User: A loop phenylalanine stands out at the binding site of my target, a DUF6894 domain-containing protein from Microvirga. The binder is an antibody Fv, numbered sequentially along each chain.

Target: MRYYFHLVSDQTQFLDHTGLDIPDLATAKDEVQNTLAQLRRTMDDVEDWAGWRLEVVSSEGSLLCSVSLMATVH

Starting design: VH: DVQLKQSGPGLVQPSQSLSITCTVSGFPYIQRVIHWVRQSPGKGLEWLGVIYSRGRTDYNAAFISRLTISKDNSKSQVFFKMNSLQANDTGIYYCGREVWLASRLYWGQGTSVTVSS VL: DIQMTQTTSSLSASLGDRVTISCRASQDISYELNWYQQKPDGTVKLLIYYSYQLESGVPSRFSGSGSGTDYSLTISNLEQEDIATYFCQQSYEDPYTFGGGTKLEIK

Folding the sequences together gives this model.
């Protein structure tokens, strides 16, 4: 199934028009975690994450996640 | 699409410093994570280091003592400087832009570097 | 670090042939495998990402497959422009690492 990984904030959006064709739901969840880790490294520090969210939707419209990039300090 | 242009001298005298500028156009600041990779004759590709959007760097431990990567975001430029080049540093040096989704690289045209003995 | 192995360092084939280039990771990399083409002039471009996703503008005669530790690039109907060296690269964890390359020549 194809999933679209959108990176959004209040003022700016990076919409994924291509998506990834991912073979199953377990792999899709793994790719969400990998994408979050990559984004957090890319942004350098906490101020870069403020107001940014990863929104992942399937080609069928199912929402897989909507996660703030600041939300993972647990 | 992605525009990475490498500039700087392609020829370097032995034991001198190598300086390469990578100009990145057409992308927002937050997507400007730049890796540096080289290819030596008879070897595969070697990862040298990375500079992230706000200037944090990570280096290959084998190069950390003589490699500096820096950037000027206002000019969309990333600077690569490696000191004390030797004959085994001969090769092609590339900058590569990482995209965050399915982390992949878009490459500059390369800088051929020859260090004679 | 994850070691990437391309056991075939060079390959000769004829125009119109189908060839397969293999790449093995030292651990499971969960489809996080890219293929690059390096032309003789040194130009490098992305062909395949996420094991089997074709990059925009890349001819459909290129395809990728594999999962876990074993991945392949397949080139169908070889053309003269396919003379190049092909590299795999894992993007599963830092530092990103590359296979040793497979040089393709056409007879």
């Amino acid at each position: 199934m194809r999933y679209y990984f959108h990176l959004v904030s209040d003022q700016t959006q990076f919409l994924d028009h291509t998506g990834l064709d991912i073979p199953d739901l377990a792999t899709a969840k793994d790719e969400v975690q990998n994408t979050l880790a990559q984004l957090r490294r890319t942004m350098d520090d906490v101020e870069d994450w403020a107001g940014w969210r990863l929104e992942v939707v399937s080609s069928e419209g199912s929402l897989l996640c909507s996660v703030s990039l600041m939300a993972t300090v647990h | 699409d992605v525009q990475l242009k490498q500039s700087g001298p392609g020829l370097v005298q032995p034991s001198q410093s190598l300086s390469i500028t990578c100009t990145v156009s057409g992308f927002p600041y937050i997507q400007r994570v730049i890796h540096w990779v080289r290819q030596s004759p008879g070897k595969g590709l070697e990862w040298l280091g990375v500079i992230y959007s706000r200037g944090r760097t990570d280096y290959n431990a084998a190069f950390i003592s003589r490699l500096t990567i820096s950037k000027d975001n206002s000019k969309s430029q990333v600077f690569f400087k490696m000191n004390s080049l030797q004959a085994n540093d001969t090769g092609i040096y590339y900058c590569g832009r990482e995209v965050w989704l399915a982390s992949r690289l878009y490459w500059g045209q390369g800088t051929s570097v020859t260090v004679s003995s | 670090d994850i070691q990437m192995t391309q056991t075939t360092s060079s390959l000769s084939a004829s125009l119109g042939d189908r060839v397969t280039i293999s790449c093995r990771a030292s651990q499971d990399i969960s489809y996080e495998l890219n293929w690059y083409q390096q032309k003789p002039d040194g130009t490098v471009k992305l062909l395949i990402y996420y094991s089997y996703q074709l990059e925009s503008g890349v001819p459909s005669r290129f395809s990728g497959s594999g999962s876990g530790t074993d991945y392949s690039l397949t080139i169908s109907n070889l053309e003269q422009e396919d003379i190049a060296t092909y590299f795999c690269q894992q993007s599963y964890e830092d530092p990103y690492t590359f296979g040793g390359g497979t040089k393709l020549e056409i007879k």

Advisor: That is target Phe14, which lies against VH Pro28. All structures and changes in binding here come from computation, not measurement.

User: The first variant changes VH arginine 56 to tryptophan and VL tyrosine 31 to asparagine. The arginine hydrogen-bonds to the target's Arg41 backbone, and the tyrosine rests on its Pro23 and Thr27. Is this an upgrade?

Advisor: No, a large predicted downgrade. No reliable bound arrangement emerges, so contacts cannot show which replacement is responsible.

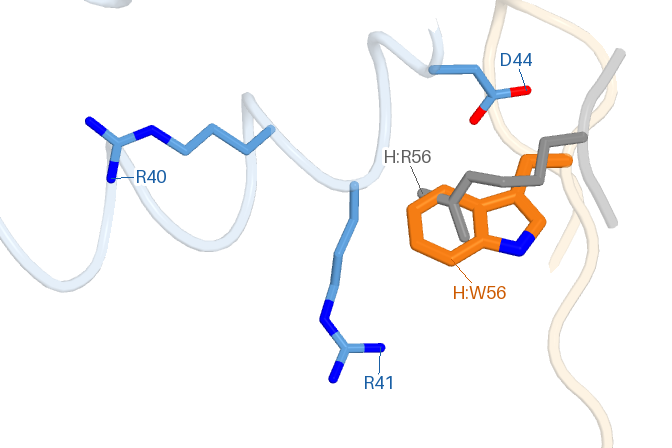
VH arginine 56 to tryptophan near target Arg41 and Asp44, with the old side chain gray, the new orange and target residues blue. The close-ups each come from a single predicted structure, whose polar contacts are dashed; the text goes by what most predictions agree on, which may be fewer bonds.

User: Is VL serine 91 to tyrosine with VL tyrosine 92 to methionine an improvement? The originals graze target Gln38 and Asn34, respectively.

Advisor: No, it is predicted to be roughly equal, so the starting design remains the current lead. VL Tyr91 only brushes target Glu31 and Gln38, and VL Met92 makes no lasting contact, suggesting both are peripheral.

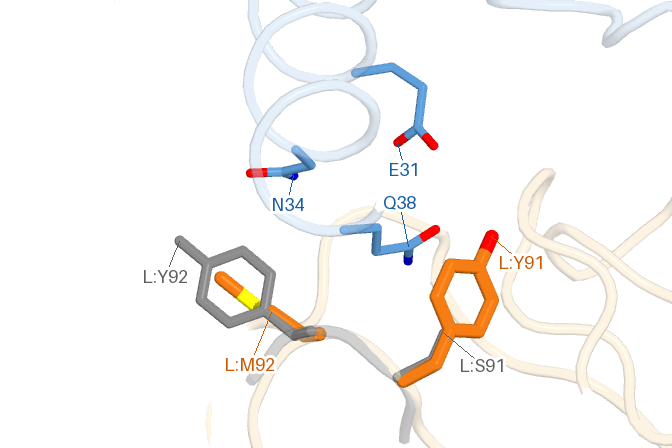
VL serine 91 to tyrosine and tyrosine 92 to methionine, near target Glu31, Asn34 and Gln38.

User: Summarise the effect of VH serine 103 to proline with VL glutamine 53 to asparagine. The serine hydrogen-bonds to target Gln38; the glutamine touches target Leu20 and Asp21, bonding to the latter's backbone.

Advisor: Greatly enhanced predicted binding, and this becomes the current lead. VH Pro103 sits against target Gln38, which gains a hydrogen bond to the VH Trp100 backbone. VL Asn53 keeps the bond to target Asp21. Proline may steady CDR-H3, but neither replacement is tested alone.

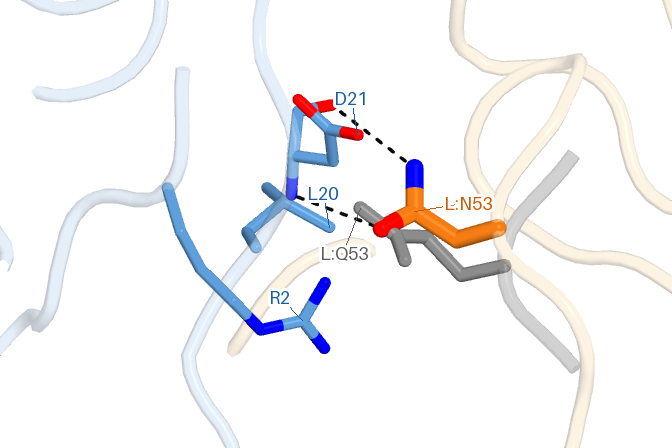
VL glutamine 53 to asparagine, near target Leu20 and Asp21.

User: Does VH tryptophan 100 to serine reduce binding? Its rings contact target Phe5, Thr35, Leu39 and Leu54.

Advisor: Yes, predicted binding falls sharply. Serine holds no steady contact, and probably leaves this hydrophobic pocket empty.

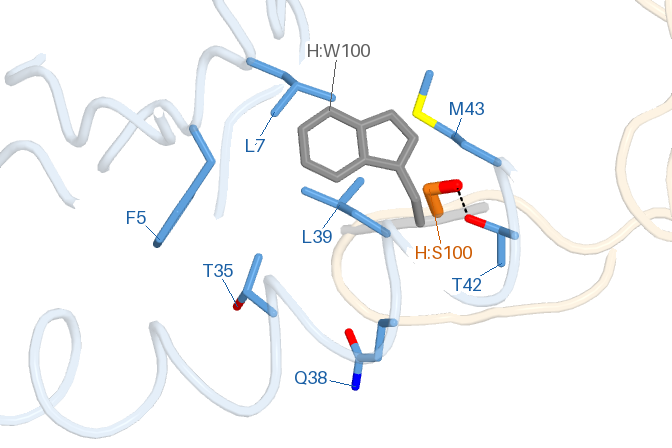
VH tryptophan 100 to serine, near target Phe5, Thr35 and Leu39.

User: Describe binding after VH tyrosine 29 to histidine and VL aspartate 94 to glutamate. The tyrosine has no stable target contact; the aspartate forms a salt bridge with target Arg41.

Advisor: The variant is modelled to bind more weakly than the current lead. The bridge survives and histidine makes no steady contact, so neither site explains the drop. Elsewhere, VH Trp100 loses target Phe5 and VL Tyr50 loses target Ile22.

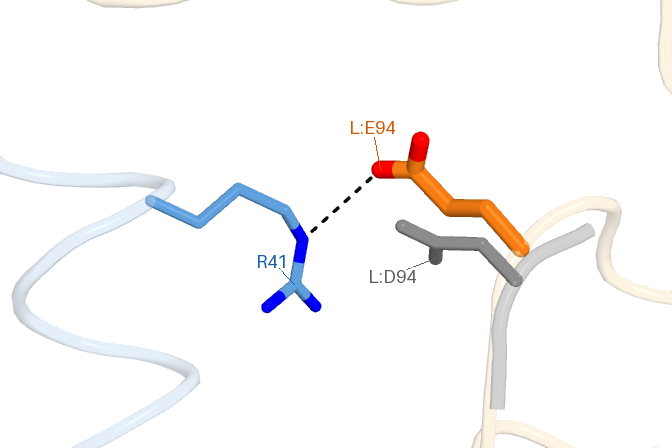
VL aspartate 94 to glutamate, beside target Arg41.

User: Is VH serine 53 to valine with VH alanine 102 to tyrosine likely to be harmful? The serine hydrogen-bonds to the target's Thr42 backbone, and the alanine touches its Leu20.

Advisor: Yes, it is predicted to be very harmful. VH Tyr102 reaches target Phe5, Asp16 and Gly19, but valine forfeits the hydrogen bond and VH Trp100 loses some packing. The missing hydroxyl, crowding of CDR-H3, or both could be responsible.

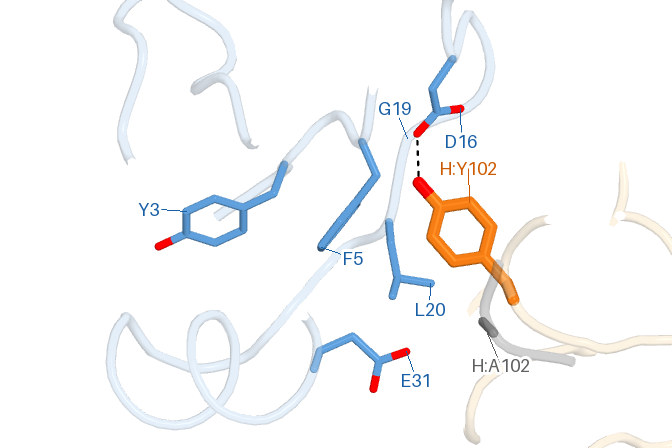
VH alanine 102 to tyrosine, near target Phe5, Asp16 and Leu20.

User: Is VH isoleucine 30 to tyrosine an upgrade? The isoleucine leans on target Phe14.

Advisor: No, more of a predicted sidegrade, and it is not kept. Tyrosine covers target Phe14 and Met43, so the extra bulk seems to fit without helping.

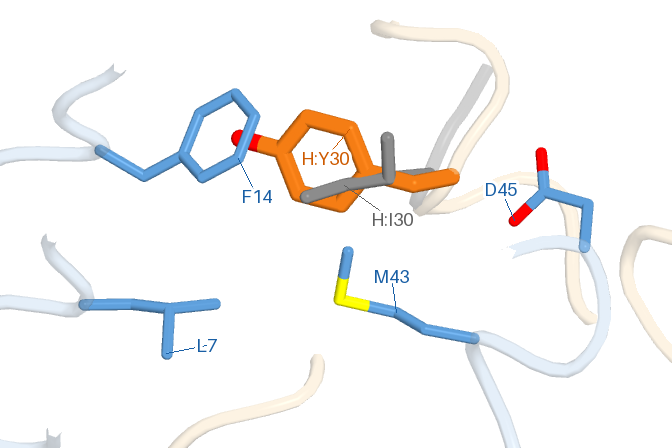
VH isoleucine 30 to tyrosine, near target Phe14 and Met43.

User: Does VH tryptophan 100 to lysine, in the pocket by target Phe5 and Leu39, improve on the current lead?

Advisor: No, it is computed as a large step backward. Lysine retains only target Leu39. A slender, charged chain is probably a poor substitute for broad rings among hydrophobic neighbours.

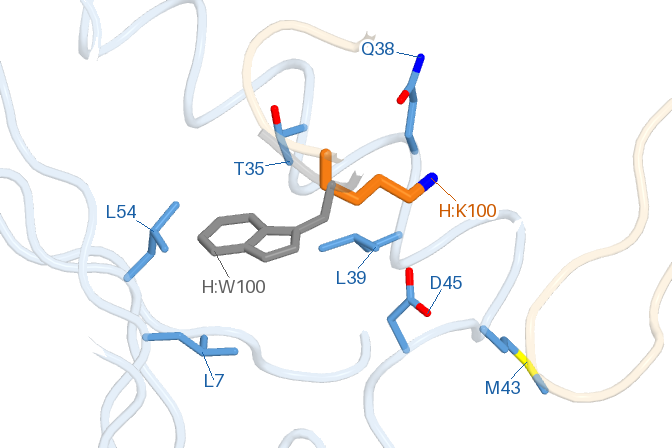
VH tryptophan 100 to lysine, near target Thr35, Leu39 and Leu54.

User: Summarise the consequence of VH glutamine 31 to threonine with VL tyrosine 50 to aspartate. The glutamine has no persistent target contact; the tyrosine lies across target Leu20, Ile22 and Glu31.

Advisor: Greatly reduced predicted binding, with no dependable model of the complex. Aspartate would put a negative charge beside hydrophobic residues and a glutamate, a plausible cause, though the threonine may contribute.

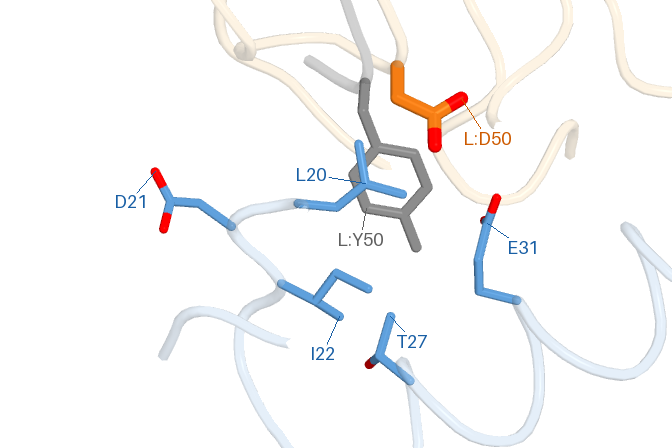
VL tyrosine 50 to aspartate, near target Leu20, Ile22 and Glu31.

User: Does VL tyrosine 31 to glycine with VL tyrosine 92 to glutamate reduce binding? The first covers target Pro23 and Thr27; the second skims target Asn34.

Advisor: Yes, the predicted reduction is large. Neither new residue keeps steady contact. Both variants lacking VL Tyr31 fare badly, suggesting its ring matters, although neither isolates it.

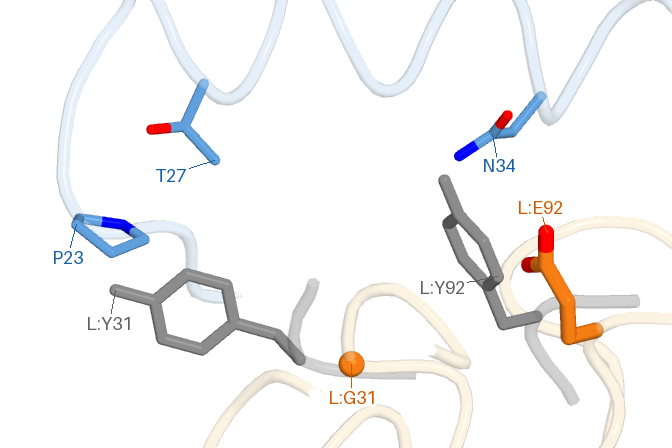
VL tyrosine 31 to glycine and tyrosine 92 to glutamate, near target Pro23, Thr27 and Asn34.

User: How does VH leucine 101 to proline compare with the current lead? The leucine touches target Phe5.

Advisor: It is predicted to bind more tightly and becomes the current lead. Proline contacts target Phe5 and Leu20. VH Trp100 gains target Phe14 while losing Phe5, Thr35 and its bond to Gln38, and VH Ser53 adds a backbone hydrogen bond with target Thr42. A compact residue may let the loops settle better.

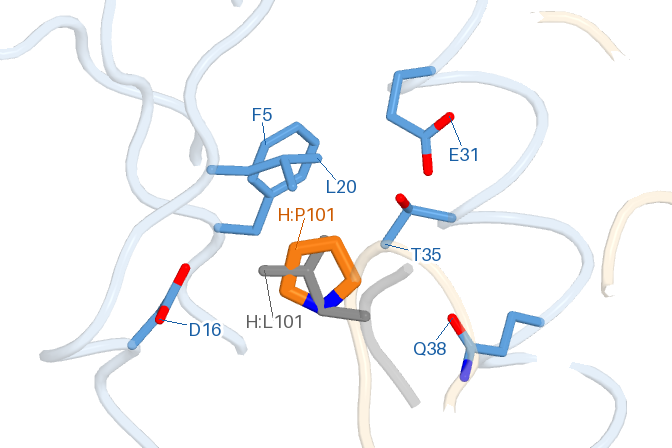
VH leucine 101 to proline, near target Phe5 and Leu20.

User: Is VH proline 101 to alanine likely to be harmful, given those contacts with target Phe5 and Leu20?

Advisor: No, it is expected to be neutral, and proline stays. Alanine still touches target Phe5, and its backbone hydrogen-bonds to target Gln38. Small size may therefore matter more than proline's rigidity.

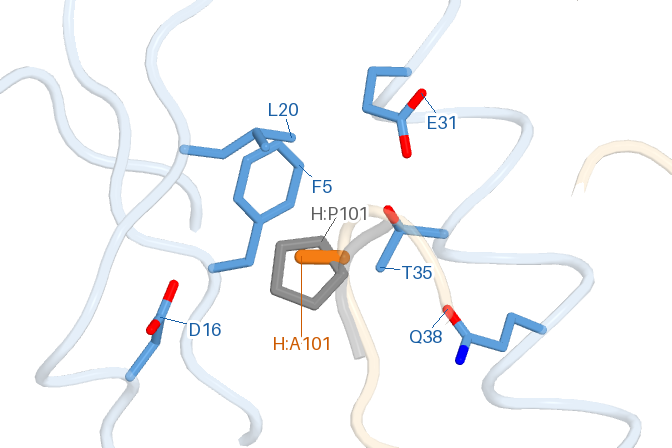
VH proline 101 to alanine, near target Phe5, Leu20 and Gln38.

User: Is VH arginine 54 to asparagine with VH tryptophan 100 to methionine an upgrade? The arginine contacts target Asp44 and Asp45 and pairs with Asp48; the tryptophan now meets target Leu7, Phe14, Gln38 and Leu39.

Advisor: No, a predicted downgrade. Asparagine touches target Thr42 and Asp44 without the salt bridge, and methionine keeps only target Gln38 and Leu39. Lost charge pairing and poorer pocket filling could both contribute.

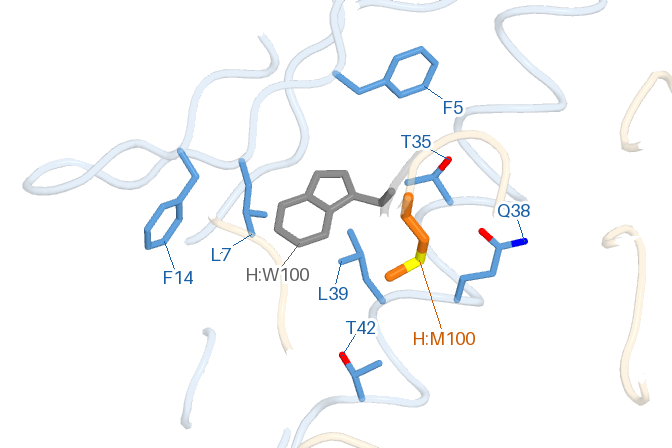
VH tryptophan 100 to methionine, near target Leu7, Phe14, Gln38 and Leu39.

User: Is VL tyrosine 52 to leucine with VL asparagine 53 to isoleucine an improvement? Both originals hydrogen-bond to the target's Asp21 backbone, and the tyrosine also meets its Pro23.

Advisor: No, a large predicted step backward. Leucine only grazes target Asp21, while isoleucine rests on target Leu20. Neither side chain can hydrogen-bond, which probably explains the loss.

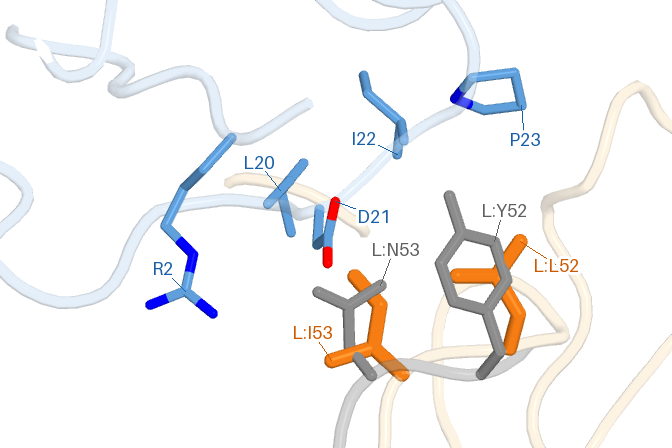
VL tyrosine 52 to leucine and asparagine 53 to isoleucine, near target Leu20, Asp21 and Pro23.

User: Summarise the effect of VH isoleucine 30 to serine. The isoleucine now contacts target Phe14 and Met43.

Advisor: Reduced predicted binding. Serine scarcely reaches target Phe14. Since tyrosine is tolerated, this position seems to need a sizeable nonpolar surface.

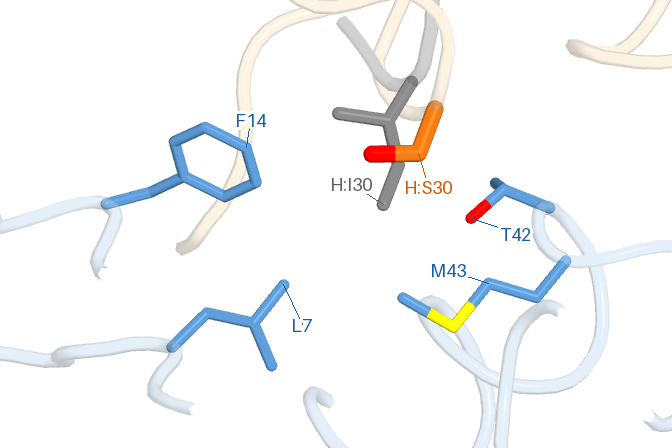
VH isoleucine 30 to serine, near target Phe14 and Met43.

User: Does VH tyrosine 29 to phenylalanine with VH tyrosine 52 to serine reduce binding? The first brushes target Asp48; the second presses against target Arg41 and Asp44.

Advisor: Yes, modelled binding weakens. VH Phe29 grazes target Phe14, while VH Ser52 touches target Thr42 and hydrogen-bonds to Asp44. That bond may not repay the lost ring, though the replacements' effects cannot be separated.

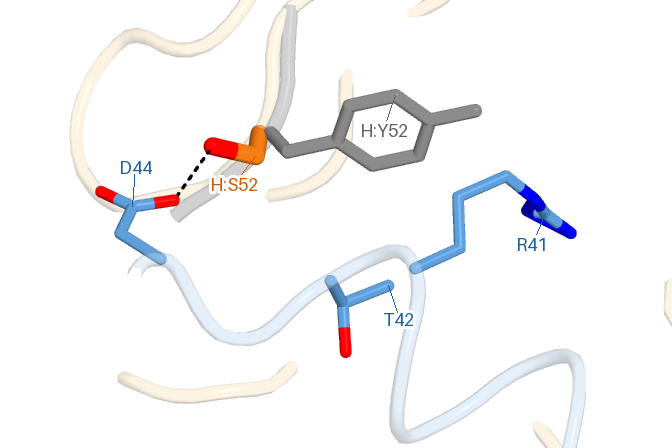
VH tyrosine 52 to serine, near target Arg41, Thr42 and Asp44.

User: Which design is best overall?

Advisor: The one carrying VH leucine 101 to proline, VH serine 103 to proline and VL glutamine 53 to asparagine. It is predicted to bind far better than the start, with a confidently modelled interface.

Final design: VH: DVQLKQSGPGLVQPSQSLSITCTVSGFPYIQRVIHWVRQSPGKGLEWLGVIYSRGRTDYNAAFISRLTISKDNSKSQVFFKMNSLQANDTGIYYCGREVWPAPRLYWGQGTSVTVSS VL: DIQMTQTTSSLSASLGDRVTISCRASQDISYELNWYQQKPDGTVKLLIYYSYNLESGVPSRFSGSGSGTDYSLTISNLEQEDIATYFCQQSYEDPYTFGGGTKLEIK

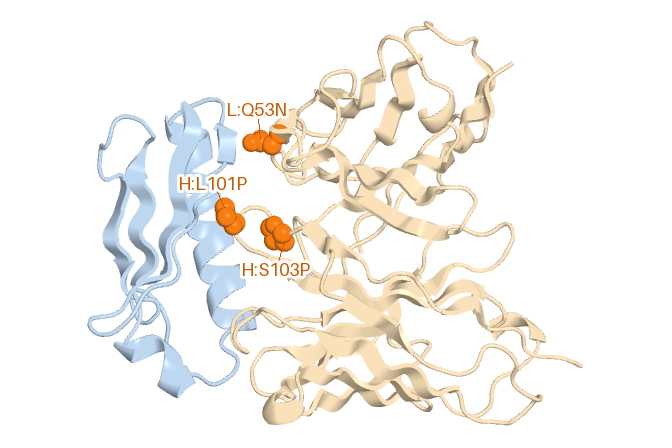
The final complex, with the target pale blue, the binder pale orange and side chains that differ from the start as orange spheres.

User: What does this target want from a binder?

Advisor: Most clearly, the predictions favor tryptophan at VH 100 for the pocket around target Leu7, Phe14 and Leu39, compact proline or alanine at VH 101, and isoleucine or tyrosine at VH 30.

Evidence elsewhere comes from paired replacements. It favors VH Pro103 together with VL Asn53, and tyrosines at VL 31, 50 and 52 along target Leu20 to Thr27, with hydrogen bonds to the target's Asp21 backbone. Facing target Arg41 to Asp48, it supports a ring at VH 52, a hydroxyl at VH 53 and a positive charge at VH 54.

The predictions argue against small or charged residues at VH 100, serine at VH 30, and trading those hydrogen-bonding side chains for purely hydrophobic ones.